# Antibody Fv designs against a Rhodospirillaceae DUF1289 protein

A loop threonine stands out at this site on the DUF1289 domain-containing protein from Rhodospirillaceae bacterium, because both chains of the starting antibody Fv meet around it. The structures and binding effects described here are all computer predictions, with nothing measured.

Target: MTTSSEINGALRRVVSPCAGVCVLHTESKLCLGCYRTIAEISHWQNMSATEQHRVMAKIAVRRAEDRCE

Starting Fv: VH: QVQLVQSGGEVKKPGASVKVSCKASGYTFDESLISWVRQAPGQGLEWMGWIIPVLGTTKYAQKVQGRVSMTIDTHTSTANMELRSLRSDDTAVYYCAKSPDGDDDDDPDSKKWVWGQGTTVTVSS VL: DVVMTQSPLSLPVTLGQPASISCRSSQSLRFRRGDNYLSWFQQRPGQSPRRLIYKASNRASGVPDRFSGSGSGTDFTLKISRVEAEDVGVYYCMQSLLSTYTFGGGTKVEIK

A model of the two together, with the target as the first chain:
């Protein structure tokens, strides 16, 4: 039994970049699965599409930086 | 001003439980990482675990895994740590601490840890 | 798990003289962006701890420049260039490599 708001919240979370493996890097507060910060995760549902795209760009940079290591 | 104010000291018997509270003010509580650190008399610092208030996610040190529960009351901006099945070697000062909010390199103040005043728990027969 | 070993355990120092504290980890603390995830904390008598250094070598805000951190990988050093009376206390290194924290055993700095 799922409310419309829970379905919409779940759909936004399923669209999120979370890969299902979430190991927190405590110093940066970054999830090493989805490469979002705690703040980005907590605010994701309330972000505009523009804000979400900005975060996706940051995620791409973070992933690229770690591949060069 | 960021503050962490802890509950008062407690005397407990072996086998009992203790709950230490840590009330936060002066910042956005839900986005922080709250750690619990204890210090036995004359000994060093020992990290016990952390909790992410907004997510409710916890990580516990192996030594206390199974005996500790960390929880959040978001309404009162309070973190709680419960330690069960107390032993005499759990006698310590228990601190809560807020670690920095993240990878914001523009503000060196964001790299400070903020500590509570400590809560003395004495476990004696 | 990461084991943190400090030396010496006790460090008596003359006022105005340098002090040096060593910290060794059981595995490399080098991670994202090549940074070394090692912090130094100070605990003055009767007080809560205070972070002095993060990422091996960066001073936290308000920390005097007589404190410096160095090292990489598994070996790290905290130096106090000229010890002052207020520097008395116990110093801890701490690893923050991934999802856990581990403190070293501490080094007690006291004035001779």
């Amino acid at each position: 039994m799922t409310t419309s708001s829970e379905i919409n919240g779940a759909l936004r979370r399923v669209v999120s970049p979370c890969a299902g493996v979430c190991v927190l890097h405590t110093e940066s507060k970054l999830c090493l699965g989805c490469y979002r910060t705690i703040a980005e995760i907590s605010h994701w549902q309330n972000m505009s599409a523009t804000e979400q795209h900005r975060v996706m760009a940051k995620i791409a940079v973070r992933r690229a930086e770690d591949r060069c290591e | 001003q960021v503050q962490l104010v802890q509950s008062g000291g407690e005397v407990k018997k072996p086998g009992a439980s203790v709950k230490v509270s840590c009330k936060a003010s002066g910042y956005t509580f839900d986005e922080s990482l709250i750690s619990w650190v204890r210090q036995a008399p004359g000994q060093g610092l020992e990290w016990m675990g952390w909790i992410i208030p907004v997510l409710g996610t916890t990580k516990y040190a192996q030594k206390v895994q199974g005996r500790v529960s960390m929880t959040i009351d978001t309404h009162t901006s309070t973190a709680n740590m419960e330690l069960r099945s107390l032993r005499s070697d759990d006698t310590a000062v228990y601190y809560c601490a807020k670690s920095p909010d993240g990878d914001d390199d523009d503000d060196p103040d964001s790299k400070k840890w903020v500590w509570g005043q400590g809560t003395t728990v004495t476990v004696s027969s | 798990d990461v084991v943190m070993t400090q030396s010496p355990l006790s460090l008596p120092v003359t006022l105005g003289q340098p002090a040096s504290i060593s910290c060794r980890s059981s595995q490399s603390l080098r991670f994202r962006r090549g940074d070394n995830y090692l912090s130094w904390f100070q605990q003055r008598p009767g007080q809560s701890p205070r972070r002095l250094i993060y990422k091996a070598s960066n001073r936290a805000s308000g920390v005097p420049d007589r404190f410096s951190g160095s090292g990489s990988g598994t070996d790290f050093t905290l130096k106090i260039s000229r010890v002052e009376a207020e520097d008395v206390g116990v110093y801890y290194c701490m690893q923050s490599l991934l999802s856990t924290y581990t403190f070293g055993g501490g080094t007690k700095v006291e004035i001779k």

Numbering runs sequentially along each chain, without an antibody numbering scheme. The threonine is target T26, in a loop running through L24, H25, E27 and K29. The heavy chain also reaches a target helix spanning I38 to H43, and the light chain reaches acidic E65 and D66. Each variant is made from, and compared with, the template: the best design up to that point.

## 1. Light-chain L98Q

The L98Q change seems to hurt predicted binding badly. In the template, this CDR-L3 leucine hydrogen-bonds to target T26 through its backbone, but the variant cannot be placed reliably. Glutamine offers the same backbone groups, so those contacts do not explain the loss.

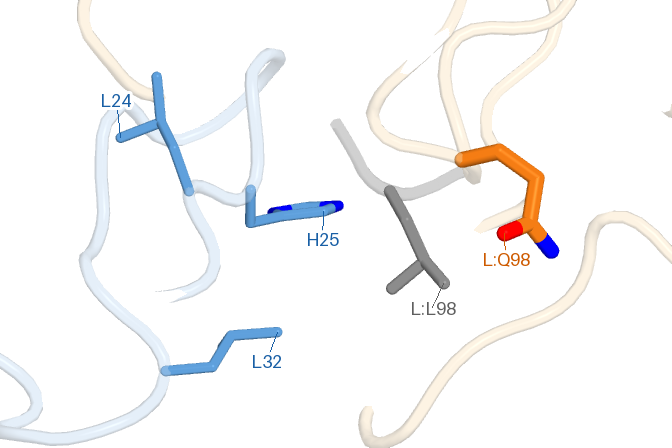
Light-chain L98Q, overlaid on the template's pose near target L24, H25 and L32, with the old side chain gray, the new one orange and target residues blue. Only one of the repeated predictions is pictured each time, with dashes for its possible hydrogen bonds; the discussion ignores those that don't recur across predictions.

## 2. Heavy-chain L33S

L33S, in CDR-H1, disfavors modelled binding. Leucine rests against target L24, T26 and K29, whereas serine only grazes K29. Light-chain R33 gains contact with target E65, but a small polar side chain probably cannot replace leucine's nonpolar cover over the loop.

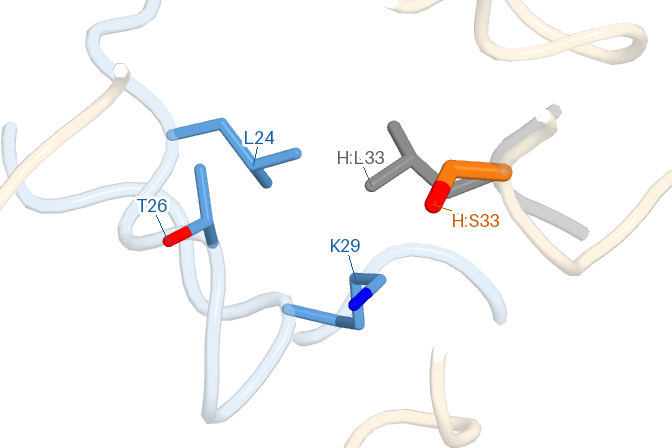
Heavy-chain L33S with target L24, T26 and K29.

## 3. Light-chain Y37H + S96E + L97D

Set against the template, this variant is far inferior in predicted binding. Y37 normally lies against target H25 and E27, S96 hydrogen-bonds to E27, and the L97 backbone bonds to H25. No dependable pose emerges. New carboxylates near E27 may repel it, though the changes are not tested separately here.

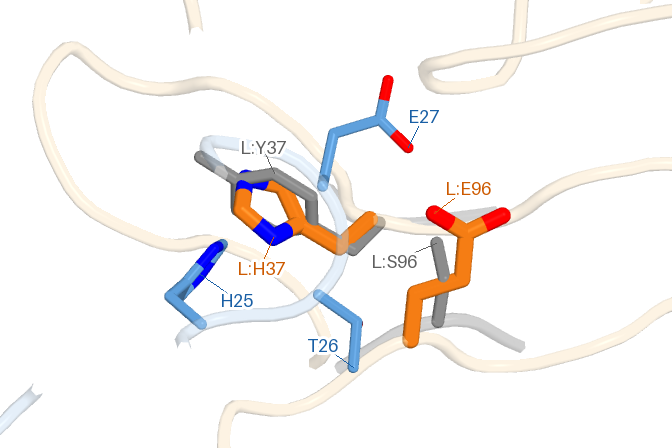
Light-chain S96E and Y37H with target H25, T26 and E27.

## 4. Heavy-chain W50E + L55M + light-chain Y37N

The computed outcome for target engagement is a loss. In the template, heavy-chain W50 covers target L24 and T26, heavy-chain L55 meets I41, and light-chain Y37 meets H25 and E27. The variant's placement is uncertain. Putting a charge against nonpolar L24 is one plausible cost, and giving up both aromatic side chains is another.

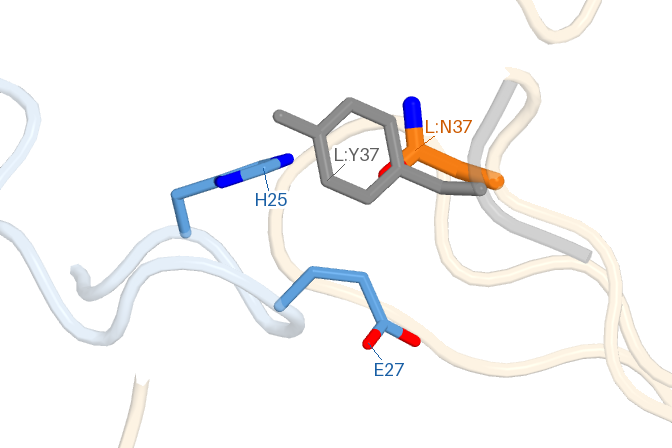
Light-chain Y37N with target H25 and E27.

## 5. Heavy-chain E31H + D101Y + G102N

What this combination does, basically, is sharply reduce predicted binding. E31 touches target A39 and hydrogen-bonds to H43, while D101 and G102 in CDR-H3 merely brush the loop around K29. With no trustworthy pose, the cause stays open, although removing acids near target H43 and K29 could weaken polar attraction.

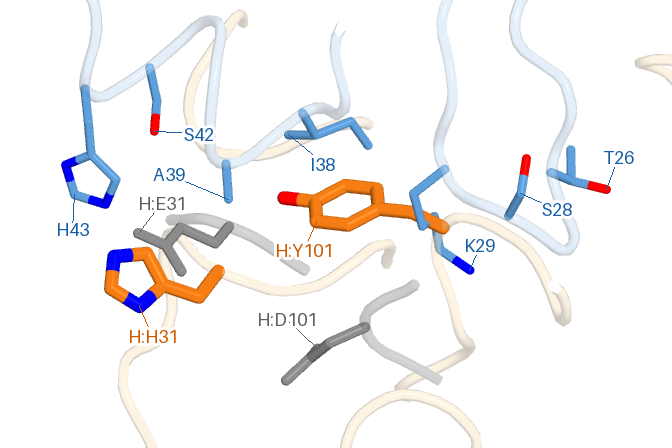
Heavy-chain E31H and D101Y, overlaid on the template's pose, with target residues including K29, A39 and H43.

## 6. Heavy-chain E31Y + L33I + light-chain G34F

These changes seem to hurt modelled binding severely, leaving no settled pose. Tyrosine replaces the heavy-chain carboxylate that bonds to target H43. Isoleucine keeps position 33 nonpolar but branches nearer the backbone, which may fit L24, T26 and K29 less well. Light-chain G34 has no stable target contact, though phenylalanine could reshape its loop.

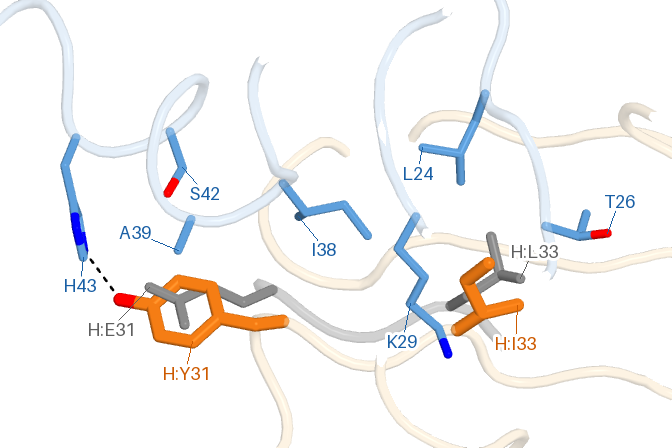
Heavy-chain E31Y and L33I with target residues including L24, T26, K29 and H43.

## 7. Heavy-chain D101G + light-chain R32P + R33D

This set of changes strongly disfavors predicted binding. Light-chain R32 and R33 form salt bridges with target D66 and E65, respectively, while heavy-chain D101 only skims K29. The variant's pose is unresolved. Removing both arginines and presenting an aspartate to an acidic patch is the likeliest explanation.

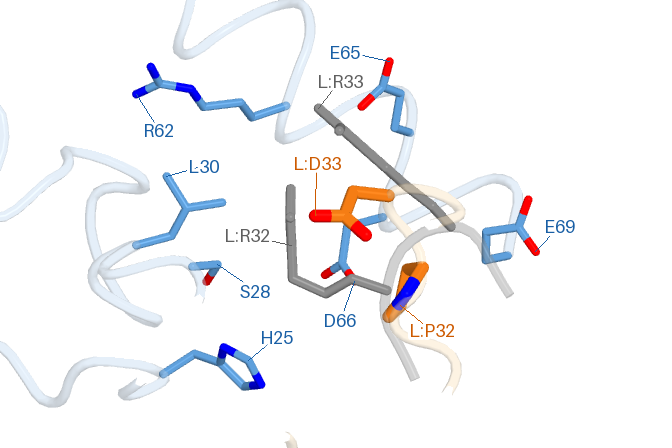
Light-chain R32P and R33D with target residues including R62, E65, D66 and E69.

## 8. Heavy-chain E31W + S99Y + light-chain L97H

Compared with the template, this variant's computed binding is inferior, and its position on the target is unclear. Bulky rings replace heavy-chain E31 and S99, the hydrogen-bond partners of target H43 and K29, and may not fit those polar spots. Light-chain L97 bonds to target H25 through its backbone, so histidine's effect is harder to read.

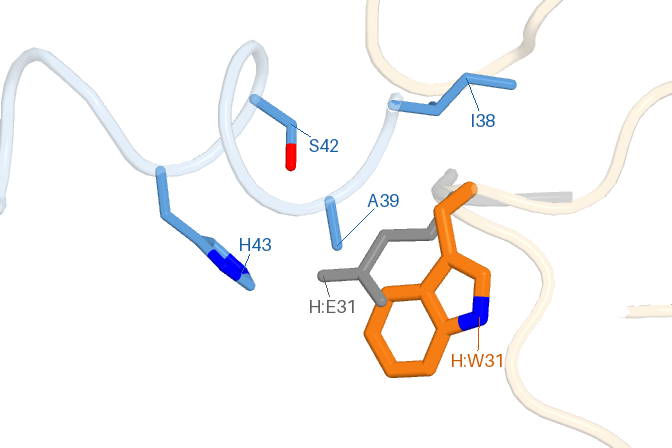
Heavy-chain E31W with target I38, A39, S42 and H43.

## 9. Heavy-chain E31T + I52R + G102A

The predicted outcome is a large loss, with no reliable pose. I52 sits against target L24 and I38, a nonpolar patch likely to suit arginine poorly. Threonine may be too short to reach target H43 as E31 does, and alanine adds a methyl where G102 skirts the loop. Every E31 replacement so far comes with other changes, so its own cost is unknown.

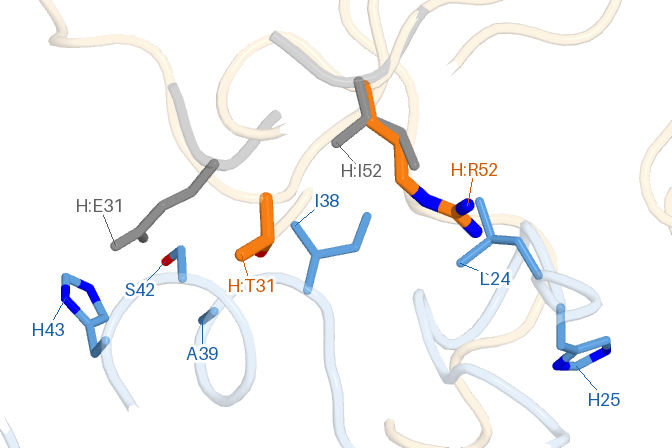
Heavy-chain E31T and I52R, overlaid on the template's pose, with target residues including L24, I38 and H43.

## 10. Light-chain R33K + L98R + Y101R

In the model, these changes greatly reduce binding and leave the pose in doubt. Lysine keeps the charge R33 uses to pair with target E65. L98 and Y101 both contact target T26, so long, charged side chains there may crowd the center of the interface.

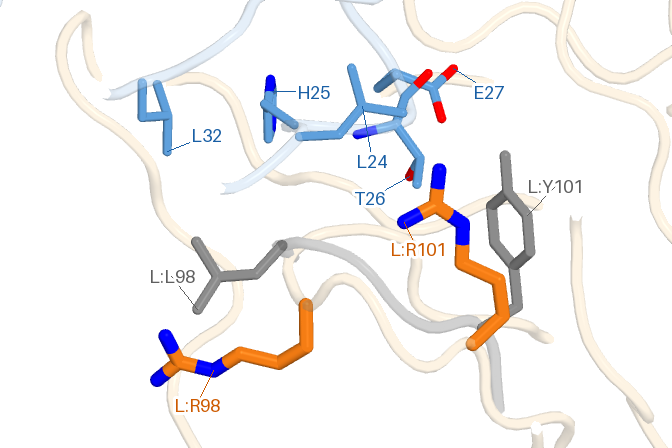
Light-chain L98R and Y101R, overlaid on the template's pose, with target L24, H25, T26, E27 and L32.

## 11. Light-chain Y37S

The Y37S change seems to help predicted binding. Tyrosine's ring lies against target H25 and E27, whereas serine hydrogen-bonds to H25. Light-chain K55 now meets E27, light-chain S96 pairs its backbone with that of T26, and the heavy-chain D30 backbone bonds to S42. Heavy-chain L33 and W50 lose touch with T26, as does heavy-chain E31 with A39.

The smaller side chain may let the target loop settle differently. This variant becomes the template.

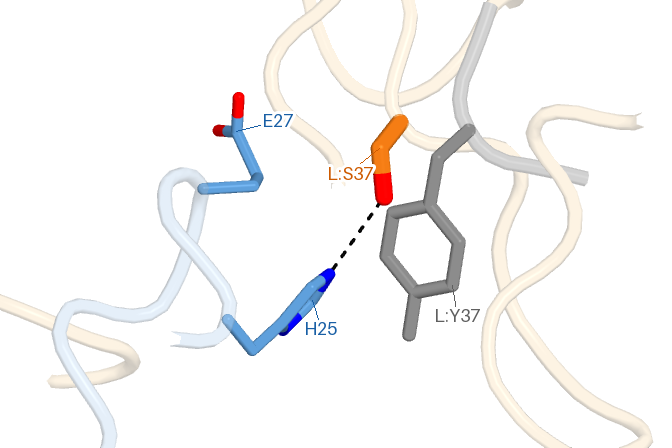
Light-chain Y37S with target H25 and E27.

## 12. Heavy-chain G102Y + light-chain A60L + S99D

Together, these changes favor modelled binding, and all are carried forward. Where heavy-chain G102 only grazes target S28 and K29, tyrosine reaches L30, T37 and R62. Light-chain D99 touches target V23, giving up serine's hydrogen bonds to L24 and T26. Light-chain position 60 makes no lasting target contact before or after.

Elsewhere, light-chain R32 gains a hydrogen bond to target Y35, while the bonds from light-chain S37 to H25 and heavy-chain D30 to S42 disappear. The tyrosine's added surface is an appealing explanation, but no variant isolates it.

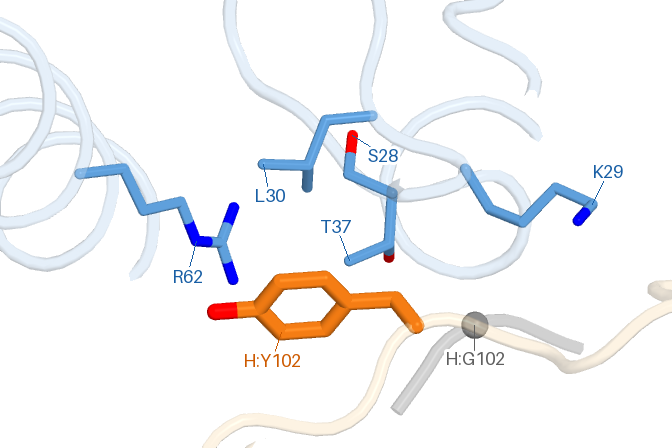
Heavy-chain G102Y with target S28, K29, L30, T37 and R62.

## 13. Light-chain R32K + S96R + L98F

Against the updated template, predicted binding is far inferior, and no convincing pose is found. R32 hydrogen-bonds to target Y35 and the L32 backbone while forming a salt bridge with D66, a network lysine may be unable to span. Larger side chains could also crowd the places where S96 meets target T26 and E27 and where L98 meets T26 and L32.

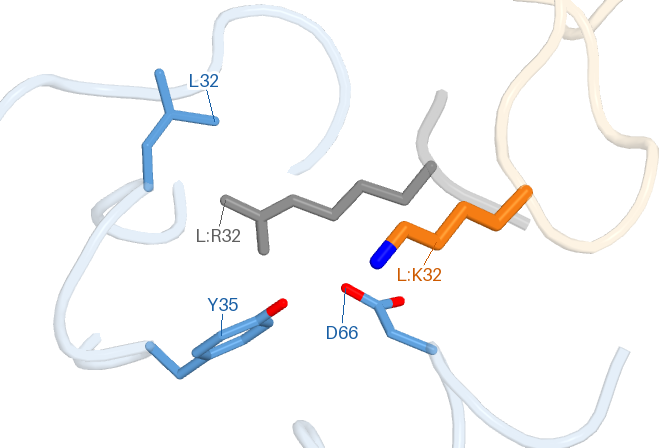
Light-chain R32K, overlaid on the template's pose, with target L32, Y35 and D66.

## 14. Heavy-chain D30R + light-chain S37Y + L98G

The computed outcome is an improvement, and this variant becomes the template. Light-chain G98 loses leucine's contact with target L32 but keeps the backbone bonds to T26. Restored light-chain Y37 lies against H25 and E27, where serine had come to only brush H25. Heavy-chain R30 lightly touches S42 and H43, where aspartate had no stable contact.

Light-chain R32 also closes on target Y35, and the light-chain S96 backbone bonds to H25. No single change can take the credit. Since Y37S helps an earlier template, the preference at position 37 may depend on its surroundings.

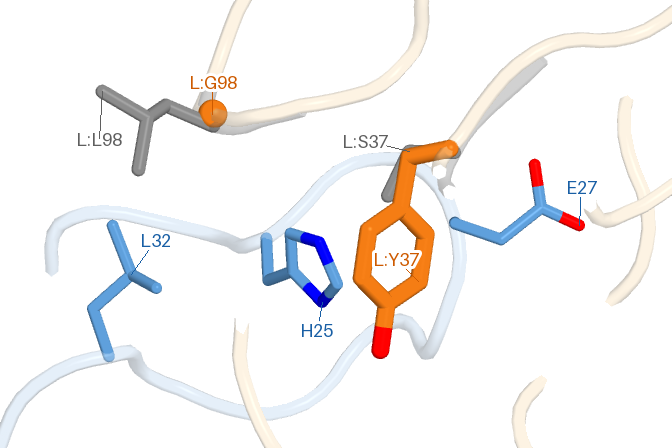
Light-chain L98G and S37Y with target H25, E27 and L32.

## 15. Heavy-chain D104E

What D104E does, basically, is leave predicted binding as it was. The CDR-H3 aspartate just grazes target R62, and the longer glutamate makes no consistent contact. This peripheral position appears to contribute little with either acid, and the template keeps D104.

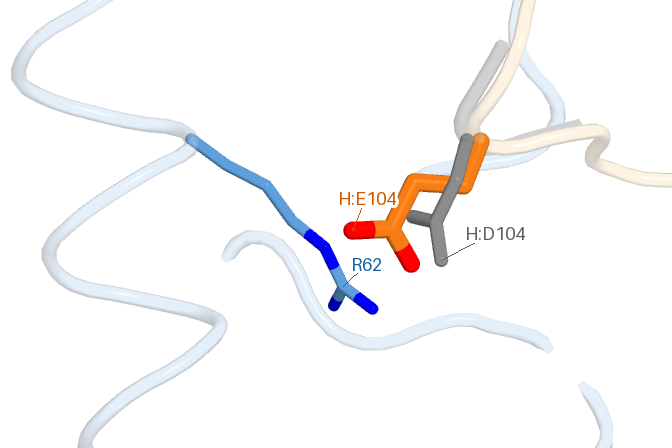
Heavy-chain D104E with target R62.

## 16. Light-chain Y101N

The Y101N change seems to do little to modelled binding. Tyrosine rests on target T26 and hydrogen-bonds to its backbone and to K29, whereas asparagine offers only a hydrogen bond to T26. Heavy-chain W50 regains contact with T26, perhaps compensating. Heavy-chain Y102 loses its bond to R62, and light-chain R32 and R33 lose packing against Y35 and D66. The template keeps Y101.

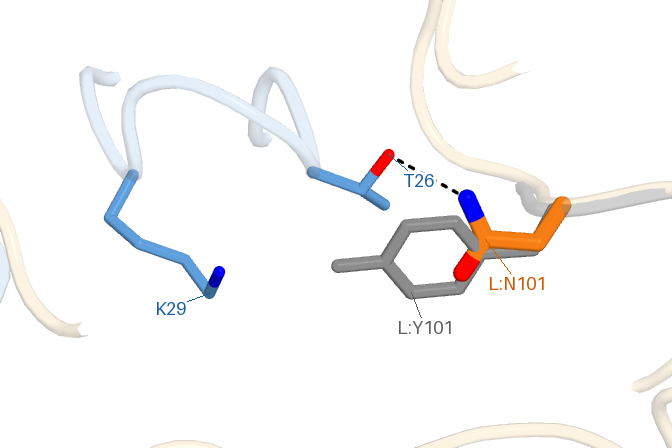
Light-chain Y101N with target T26 and K29.

## 17. Heavy-chain V54E + light-chain Y37H + Y101N

This combination disfavors predicted binding. Heavy-chain E54 still meets target S42, and light-chain H37 still meets H25 and E27. Light-chain N101 again keeps only a bond to T26, while light-chain R33 loses packing against E65 and D66. Y101N alone is neutral, so suspicion falls on the other changes or their combination, though the similar contacts do not reveal which.

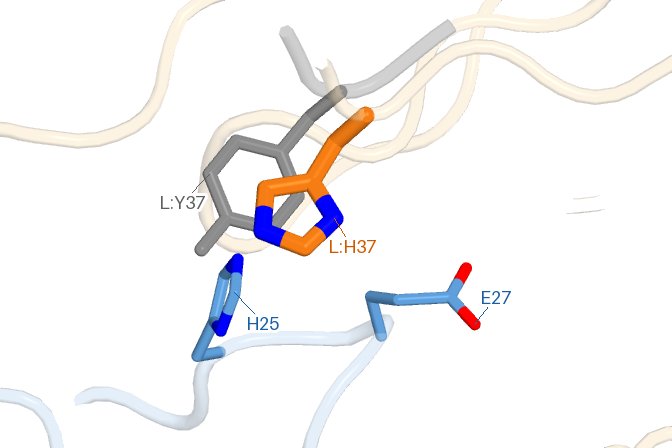
Light-chain Y37H with target H25 and E27.

## The best design and what the target wants

The best design overall is variant 14, carrying heavy-chain D30R + G102Y and light-chain A60L + L98G + S99D, with light-chain Y37 restored. Its predicted binding is far better than that of the starting Fv, and confidence in the modelled interface is moderate.

Final Fv: VH: QVQLVQSGGEVKKPGASVKVSCKASGYTFRESLISWVRQAPGQGLEWMGWIIPVLGTTKYAQKVQGRVSMTIDTHTSTANMELRSLRSDDTAVYYCAKSPDYDDDDDPDSKKWVWGQGTTVTVSS VL: DVVMTQSPLSLPVTLGQPASISCRSSQSLRFRRGDNYLSWFQQRPGQSPRRLIYKASNRLSGVPDRFSGSGSGTDFTLKISRVEAEDVGVYYCMQSLGDTYTFGGGTKVEIK

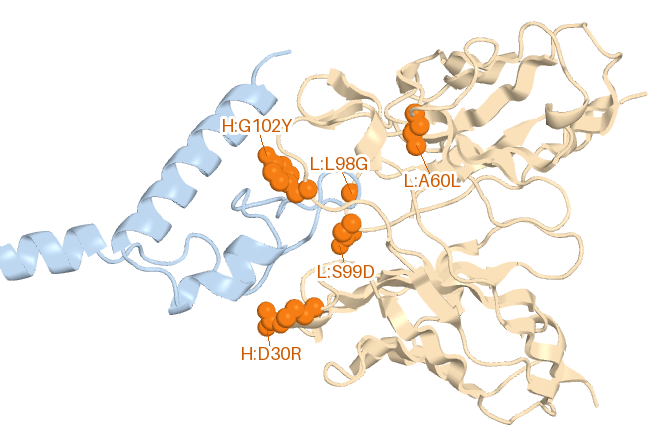
The final complex, with the target pale blue, the binder pale orange and side chains that differ from the start as orange spheres.

The predictions favor a CDR-L3 that holds target H25 and T26 by backbone hydrogen bonds, with small light-chain residues at S96 and G98. Target E27 pairs with light-chain S96 and R51. Light-chain position 37 can take tyrosine or serine, depending on context, and position 101 tolerates asparagine in place of tyrosine.

On the heavy chain, the favored design keeps nonpolar L33, W50, I52, V54 and L55 against the target loop and helix, with the most direct evidence for L33. Heavy-chain E31 and S99 supply hydrogen bonds to target H43 and K29, and aromatic Y102 extends the interface to L30, T37 and R62. Light-chain arginines at 30, 32 and 33 pair with the target's acidic E69, D66 and E65.

The predictions argue most directly against serine at heavy-chain 33 and glutamine at light-chain 98. On the weaker evidence of combined changes, they also favor keeping acids away from target E27 and E65, charges off the L24 and I38 patch, and bulky side chains out of light-chain positions 96 and 98.